# A nanobody against phosphoribosylaminoimidazole synthetase

A lone tryptophan marked the site, lying in a patch of strands with tyrosines and a histidine, near loops and an acidic helix. The target was phosphoribosylaminoimidazole synthetase from Bacillota, possibly a single domain of it, and the binder was a nanobody (VHH).

Target sequence: MRVKCIAINGQGLNKFTLNNLGDAVKSEYPLKKNVVYTIYGQHIYKNVLSYLIIGTYESLPSWYPAELFEVVDYQVYLEWYYSYEPSSVISALWGYKEMVLTENHHDDLIERTDEAIEVFLKRKKEIDEFIEYT

Starting nanobody: QVQLVESGGGLVQPGGSLRLSCAASGRDFEKRSINWVRQPPGKGLEWVSGIDRKDDTPTYADSVEGRFTIIRDNDKKMVYLQMTSLKTEDTAVYYCAKGAPTDYYPYFDYEGQGTQVTVSS

Backbone model:
């Protein structure tokens, strides 16, 4: 699944998203408007849908609100997993096996642990290769 | 999963001191970076202080550096925020959260109700 960036700052976010993420102090995201990005995962965190994306000036992924993007390629990676936990602050999570099934991987990737980076880069390569053939 | 609960808030005069507590339960507390974040009245969340998962290195927002001290006690599964020289601008609900601060998306995982700090003359 690929998305086109339509906004690069918090001005494009609705009040619900800003209130729930407790954010909007940053003036600019490391994204470029009209650039297409691959998504490596999705989650619903505090009722906000977000995409796991490597921005234009990033080497590793970050979670970005889905409102910053427009979907341009609707096909998801075939080997994704899904979880739903309505009582959790992360109520839904889609992605590669370790993102969903390995208890600490989601948080470890945010904290940039060596093991989480290694797992992510392996899964990124698989997802990027899938997109090349479709 | 580690669960975090805040306490120790209250009403204090400007220049006063207060100590906030964050009690952790569950697994992997020692493996998580822990942060204090706050929400001033009618405003969004603001990062205050963090303590690193690897070596307990403290970090502070510019607005609180020199006045606030973050302390981690792994044996008691506690994180503290010692606040001194309090200002009216420090009035907020304070939350204890896991996650790393980022300049673009402050991804802070907090589940507690927070603790109210009110600095008023």
């Amino acid at each position: 699944m690929r998305v086109k960036c339509i906004a690069i700052n918090g001005q494009g976010l609705n009040k619900f998203t800003l209130n729930n993420l407790g954010d909007a102090v940053k003036s600019e995201y490391p994204l470029k408007k009209n650039v297409v990005y691959t998504i490596y995962g999705q989650h619903i965190y505090k009722n906000v849908l977000s995409y796991l994306i490597i921005g234009t000036y990033e080497s590793l992924p970050s979670w970005y609100p889905a409102e910053l993007f427009e979907v341009v390629d609707y096909q998801v990676y075939l080997e994704w997993y899904y979880s739903y936990e309505p009582s959790s602050v992360i109520s839904a999570l889609w992605g590669y096996k370790e993102m969903v099934l390995t208890e600490n991987h989601h948080d470890d990737l945010i904290e940039r642990t060596d093991e989480a980076i290694e797992v992510f880069l392996k899964r990124k390569k698989e997802i990027d290769e899938f997109i090349e053939y479709t | 999963q580690v669960q975090l609960v805040e306490s120790g808030g209250g009403l204090v005069q400007p220049g006063g001191s207060l100590r906030l507590s964050c009690a952790a339960s569950g697994r992997d507390f020692e493996k998580r970076s822990i942060n204090w974040v706050r929400q001033p009245p009618g405003k969004g969340l603001e990062w205050v202080s963090g303590i690193d998962r690897k070596d307990d290195t403290p970090t502070y927002a510019d607005s609180v550096e020199g006045r606030f001290t973050i302390i981690r006690d792994n044996d008691k599964k506690m994180v503290y925020l010692q606040m001194t020289s309090l200002k009216t601008e420090d009035t907020a609900v304070y939350y204890c959260a896991k996650g790393a601060p980022t300049d673009y998306y402050p991804y802070f995982d907090y589940e507690g109700q927070g603790t109210q700090v009110t600095v008023s003359s």

All structures and binding outcomes here were predicted by computer, and none was measured. Numbering runs sequentially along each chain and follows no antibody scheme. A script made each mutant from the best design so far, called the reference, and every mutation was in the binder.

## The CDR3 aromatics and the acidic helix

Introducing p.Tyr107Ser, p.Asp109Leu and p.Tyr110Asp into the binder decreased its predicted affinity. In the starting CDR3 loop, Tyr107 had rested against target His43, Tyr45, His106 and Ile110, while binder Tyr110 had leaned on and hydrogen-bonded to target Lys46. Binder Asp109 had sat near the like charge of target Asp107.

The mutant could not be placed reliably, so its contacts were unknown. Losing both rings may have outweighed any relief from removing the charge at 109. The starting design remained the reference.

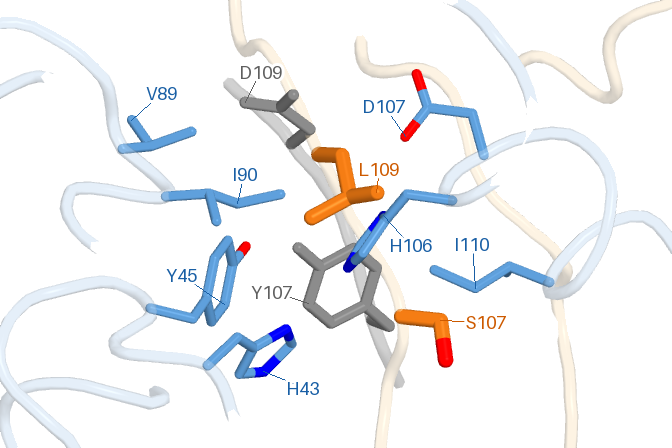
Close-up of p.Asp109Leu and p.Tyr107Ser, with old side chains in gray, new ones in orange and target residues, including His43, Tyr45 and Asp107, in blue. Dashes in these pictures mark polar contacts in a single prediction; the text goes by what most predictions agree on, which may be fewer bonds.

Binding was examined for p.Arg32Lys, and the result was a predicted loss relative to the reference. Binder Arg32, in CDR1, had formed salt bridges with Asp108 and Glu111 on the target's acidic helix. No dependable pose emerged for the mutant. Since lysine kept the charge, arginine's longer reach and forked hydrogen-bonding tip probably mattered.

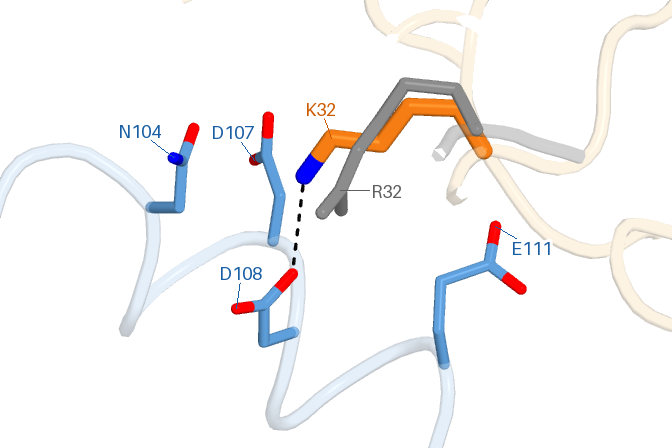
The p.Arg32Lys mutation beside target Asn104, Asp107, Asp108 and Glu111.

In the presence of p.Lys31Arg, p.Ser33Asn and p.Phe108Tyr, modelled binding appeared diminished. Binder Lys31 had only grazed target Glu111, whereas binder Ser33 had hydrogen-bonded to it through both backbone and side chain. Binder Phe108 had made a backbone hydrogen bond to target Tyr45. Disturbing the serine's bonds was a plausible cause, but the mutant's placement was uncertain and the mutations could not be separated.

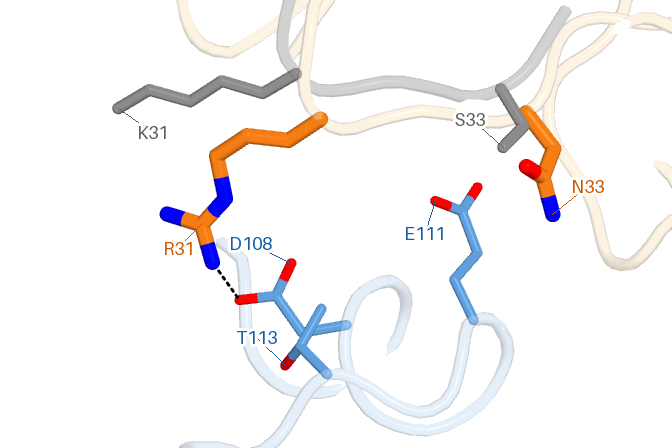
The p.Ser33Asn and p.Lys31Arg mutations with target Asp108, Glu111 and Thr113.

Logged p.Asp109Tyr. Predicted affinity for the target: greatly improved. Where the aspartate had faced target Asp107 with a like charge, the tyrosine hydrogen-bonded to it and settled against that residue and target Tyr45, Ile90 and Ile110. Exchanging repulsion for a ring that covered nonpolar surface probably explained the gain.

The pose also shifted. Binder Tyr105 gained a hydrogen bond to target Asp23 and contact with Pro30, and binder Tyr107 bonded to target His43. The losses included hydrogen bonds from binder Asp28 to target Asn104 and from the backbone of binder Asp103 to target Lys26. This mutant became the reference.

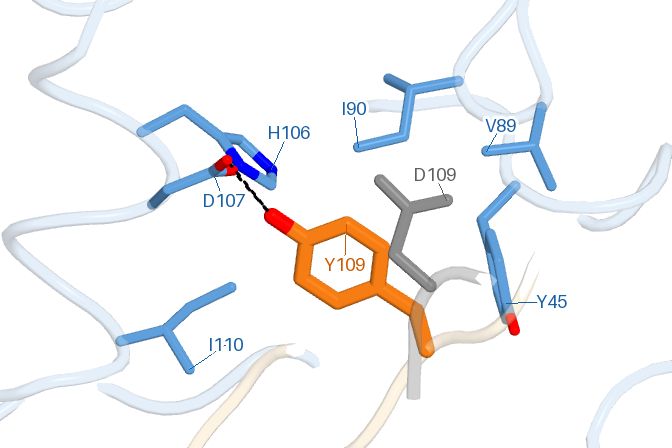
The p.Asp109Tyr mutation among target Tyr45, Ile90, Asp107 and Ile110.

## CDR2 and the end of CDR3

The combined effect of p.Ile34Met, p.Arg53Tyr and p.Tyr109Asp on computed binding was strongly negative. Binder Ile34 had made no lasting target contact, while Arg53, in CDR2, had paired with target Glu111 and touched Thr113. The mutant gave no trustworthy pose. Returning an acid to position 109 undid the previous gain and was the likeliest cause, which left the other mutations hard to judge.

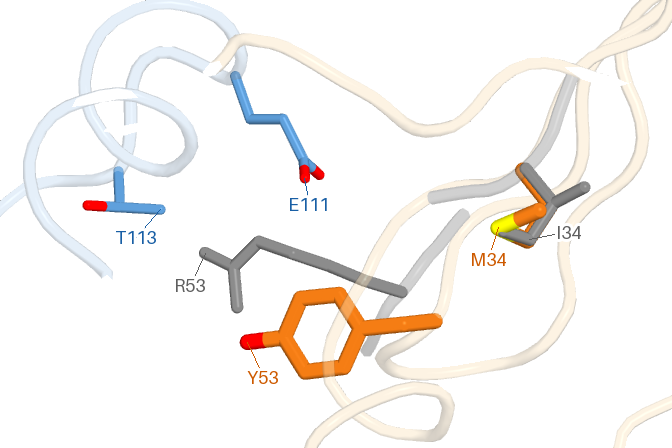
The p.Arg53Tyr and p.Ile34Met mutations, laid onto the earlier design's pose, with target Glu111 and Thr113.

Introducing p.Tyr110Leu lowered the binder's predicted affinity. The tyrosine had lain against target Lys46 and made backbone hydrogen bonds to target Tyr45 and Lys46. Leucine kept only the bond to Tyr45. Elsewhere, binder Tyr109 gained contact with target His43 and His106, but binder Tyr105 lost its hold on target Asp23 and Pro30. A flat ring along the lysine's hydrocarbon stem may have helped seat this end of CDR3.

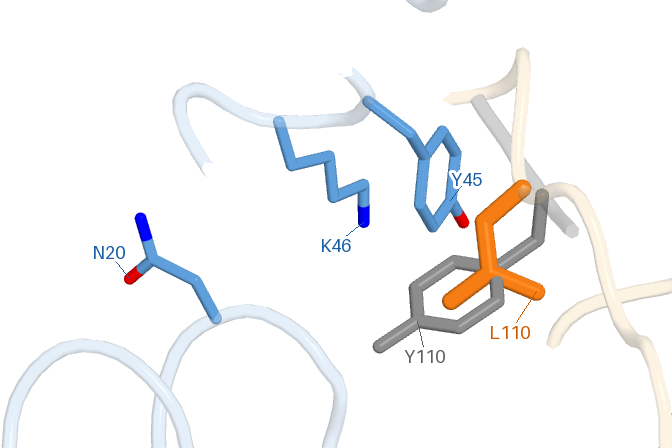
The p.Tyr110Leu mutation near target Asn20, Tyr45 and Lys46.

Binding was examined for the mutant carrying p.Phe108Trp, p.Tyr109His and p.Tyr110Gln, and the prediction was a large loss. Binder Phe108 had only brushed target Tyr45 in the reference, but the tyrosines after it had together spanned the target from Lys46 to the acidic helix. The new contacts could not be established. The smaller histidine and the flexible, polar glutamine probably covered that surface poorly, although the tryptophan may also have contributed.

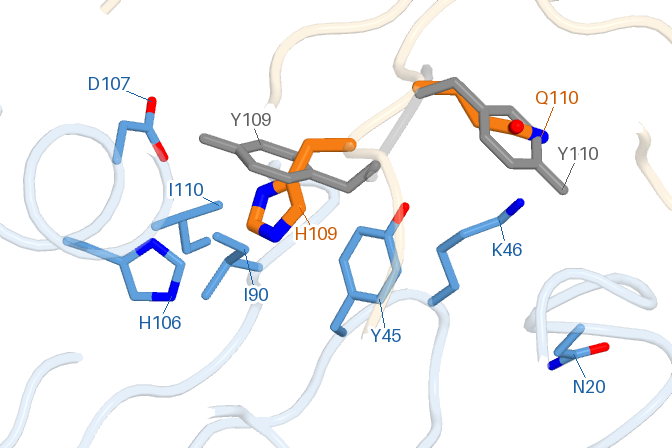
The p.Tyr109His and p.Tyr110Gln mutations with target Tyr45, Lys46, Ile90 and Asp107.

## Around target Glu111 and Lys46

With p.Ser33Thr, p.Arg53Tyr and p.Pro106Asn present, predicted binding appeared greatly enhanced. Binder Thr33 preserved serine's hydrogen bonds to target Glu111. Binder Tyr53 lay against that glutamate, giving up arginine's salt bridge and its contact with target Thr113. Binder Asn106 lightly touched target Asp23 and Ala24, where proline had made no steady contact.

Binder Arg32 traded its salt bridge with target Glu111 for one with Asp107, binder Asp28 regained its bond to target Asn104, and binder Tyr107 reached target Leu21. Hydrogen bonds from binder Leu45 and Tyr105 to target Gly22 and Asp23, respectively, disappeared. Removing proline may have let CDR3 settle, and threonine may have steadied CDR1, but no mutation could be credited alone. All three entered the new reference, including the Tyr53 seen earlier in a losing combination.

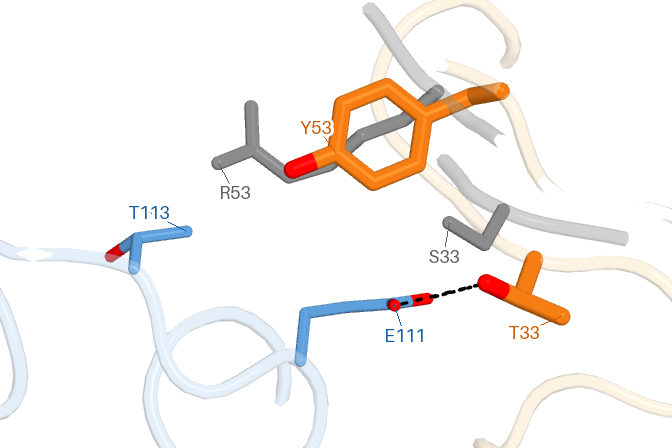
The p.Arg53Tyr and p.Ser33Thr mutations beside target Glu111 and Thr113.

Logged p.Tyr110Gln. Expected affinity: much worse. Glutamine still lay against target Lys46 and kept the backbone bond to target Tyr45, but like leucine it lost the backbone bond to Lys46. Binder Tyr105 parted from target Trp63, and binder Tyr107 left target Leu21 and His43 while gaining Ile110. Both single replacements of Tyr110 thus disturbed contacts farther along CDR3, suggesting that its ring helped position the loop.

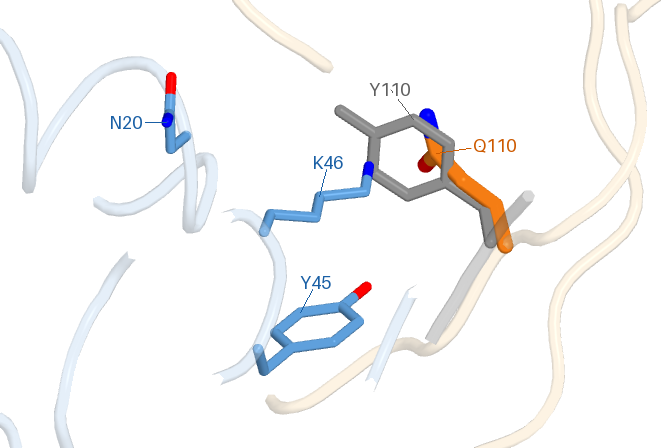
The p.Tyr110Gln mutation near target Asn20, Tyr45 and Lys46.

The effect of p.Thr33Asn on modelled binding was sharply negative. Asparagine lost threonine's backbone and side-chain hydrogen bonds to target Glu111 and scarcely met that residue. Binder Tyr53 also lost contact with the glutamate, binder Arg32 lost its bridge to target Asp107, and binder Tyr105 left target Trp63. The position seemed to suit the short hydroxyl of serine or threonine better than a longer amide, consistent with the earlier mutant containing Asn33.

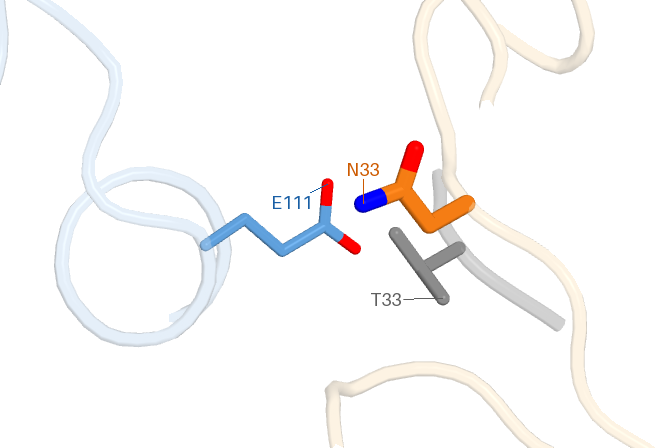
The p.Thr33Asn mutation with target Glu111.

## CDR3 on the target's strands and loops

Introducing p.Glu30Ser, p.Asp56Gly and p.Tyr109Leu greatly decreased predicted affinity. Binder positions 30 and 56 had no persistent target contact before or after. In this reference, binder Tyr109 had hydrogen-bonded to target His43 and nestled among Tyr45, Ile90, His106 and Ile110. Leucine retained only the contacts with Tyr45 and Ile110.

Binder Tyr104 and Tyr107 picked up some contacts, but links to target Leu21, Trp63 and Asp107 were lost elsewhere. Hydrophobicity alone seemed insufficient at 109, although indirect effects of the other mutations could not be excluded.

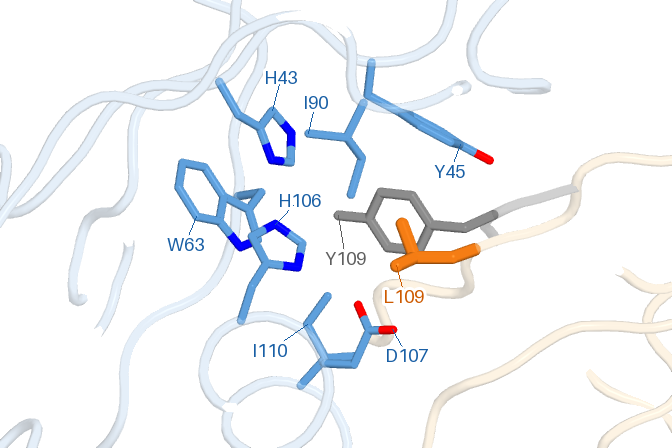
The p.Tyr109Leu mutation among target His43, Tyr45, Ile90, His106 and Ile110.

Binding was examined for p.Tyr104Gln, p.Tyr107Phe and p.Phe108Trp together, and the computed result was a loss. Binder Tyr104 had rested on target Pro30, whereas glutamine only skimmed target Ser27, Glu28 and Pro30. Binder Phe107 stayed against target Leu21, His43, Ser50 and Trp63 and added Tyr45. However, it lacked the hydroxyl for tyrosine's hydrogen bond to Ser50, and it lost target Ala24, Tyr64 and Pro65.

Binder Trp108 kept the backbone bond to target Tyr45, so the contacts pointed toward the two tyrosine replacements without distinguishing between them.

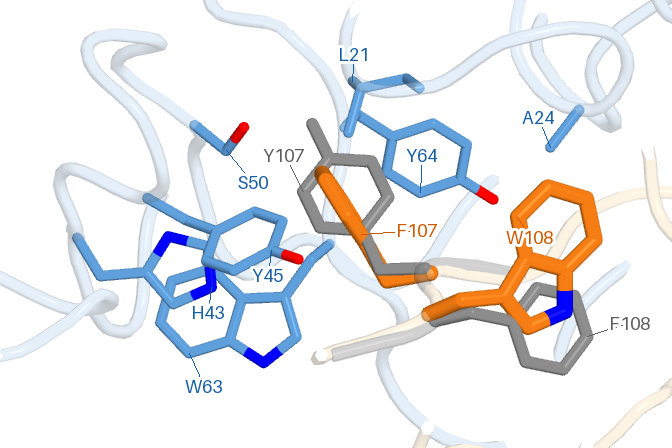
The p.Tyr107Phe and p.Phe108Trp mutations with target Leu21, His43, Tyr45, Ser50 and Trp63.

In the presence of p.Tyr53His, p.Tyr105Val and p.Tyr107Phe, predicted binding appeared much diminished. Binder His53 hardly reached target Glu111, on which tyrosine had rested. Binder Tyr105 had spread across target Ala24, Lys26, Tyr29, Trp63 and Tyr64, and valine reached only Tyr29 and Tyr64. Binder Phe107 again lacked the bond to target Ser50. The smaller side chains at 53 and 105 plausibly added to the cost by leaving target surface uncovered.

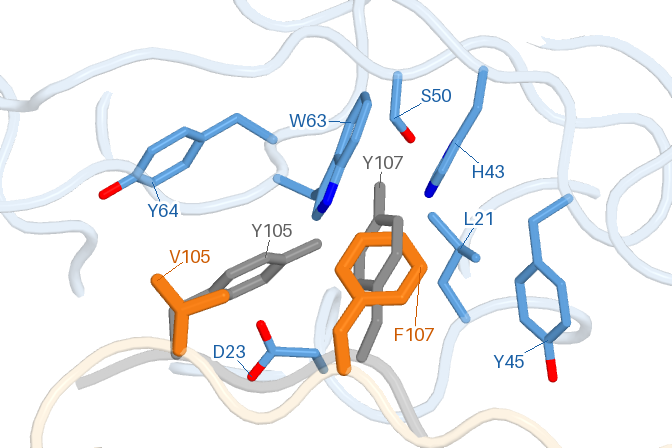
The p.Tyr107Phe and p.Tyr105Val mutations with target Leu21, His43, Ser50, Trp63 and Tyr64.

Logged p.Tyr53Gly, p.Tyr104Arg and p.Tyr105Met. Predicted affinity: far worse. Binder Gly53 and Arg104 made no stable target contact, giving up target Glu111 and Pro30, respectively. Binder Met105 kept only a glancing touch on target Ala24, and the bridge from binder Arg32 to target Asp107 was lost. Glycine offered no side chain, and long, flexible chains apparently substituted poorly for broad rings, though the individual costs were unresolved.

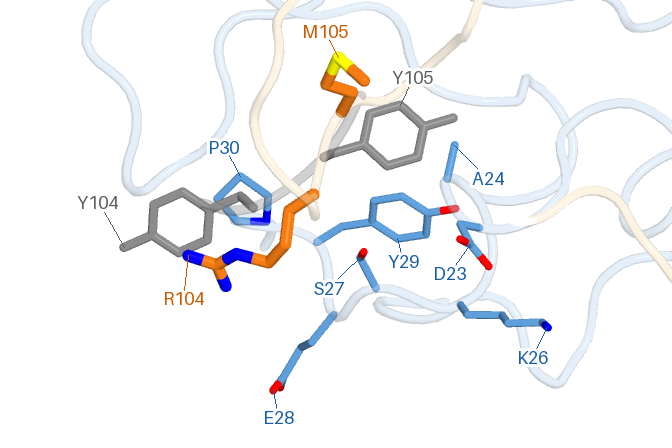
The p.Tyr105Met and p.Tyr104Arg mutations along target Ala24, Lys26, Tyr29 and Pro30.

## CDR1 against the acidic helix

The effect of p.Arg32Lys on predicted binding, this time in the updated reference, was strongly negative. Binder Arg32 had pressed against target Asp107 and formed salt bridges with it and Asp108. Once again, the lysine mutant could not be positioned with confidence. Losses in both backgrounds suggested that spanning neighbouring carboxylates depended on arginine's shape as well as its charge.

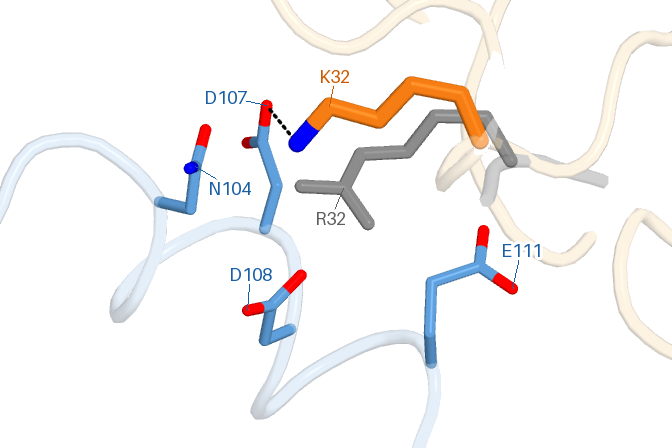
The p.Arg32Lys mutation facing target Asn104, Asp107, Asp108 and Glu111.

## The whole interface

The best design overall carried p.Ser33Thr, p.Arg53Tyr, p.Pro106Asn and p.Asp109Tyr. Its predicted binding was far better than that of the starting nanobody, and its interface was modelled with moderate confidence.

Final nanobody: QVQLVESGGGLVQPGGSLRLSCAASGRDFEKRTINWVRQPPGKGLEWVSGIDYKDDTPTYADSVEGRFTIIRDNDKKMVYLQMTSLKTEDTAVYYCAKGAPTDYYNYFYYEGQGTQVTVSS

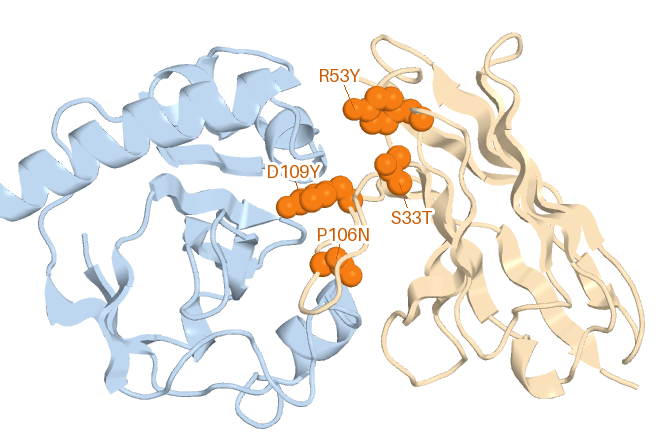
The final complex, with the target in pale blue, the binder in pale orange and the side chains that differ from the start as orange spheres.

The predictions favored a tyrosine-rich CDR3 over the target's strands and adjoining loops. The clearest evidence was for binder Tyr109, which combined nonpolar contact with a hydrogen bond, and binder Tyr110, beside target Lys46. Combined mutants also supported tyrosine at binder 104, 105 and 107, covering target Pro30 and the surface around Trp63 and bonding to Ser50.

At the acidic helix, they favored arginine at binder 32 and a small hydroxyl side chain at 33 for target Glu111. Binder Tyr53 and Asn106 belonged to the preferred design, but their gain was seen only together with Thr33. The choices to avoid, by these predictions, were an acid at binder 109 facing target Asp107, lysine at 32, asparagine at 33, and smaller or more flexible substitutes for the interface tyrosines.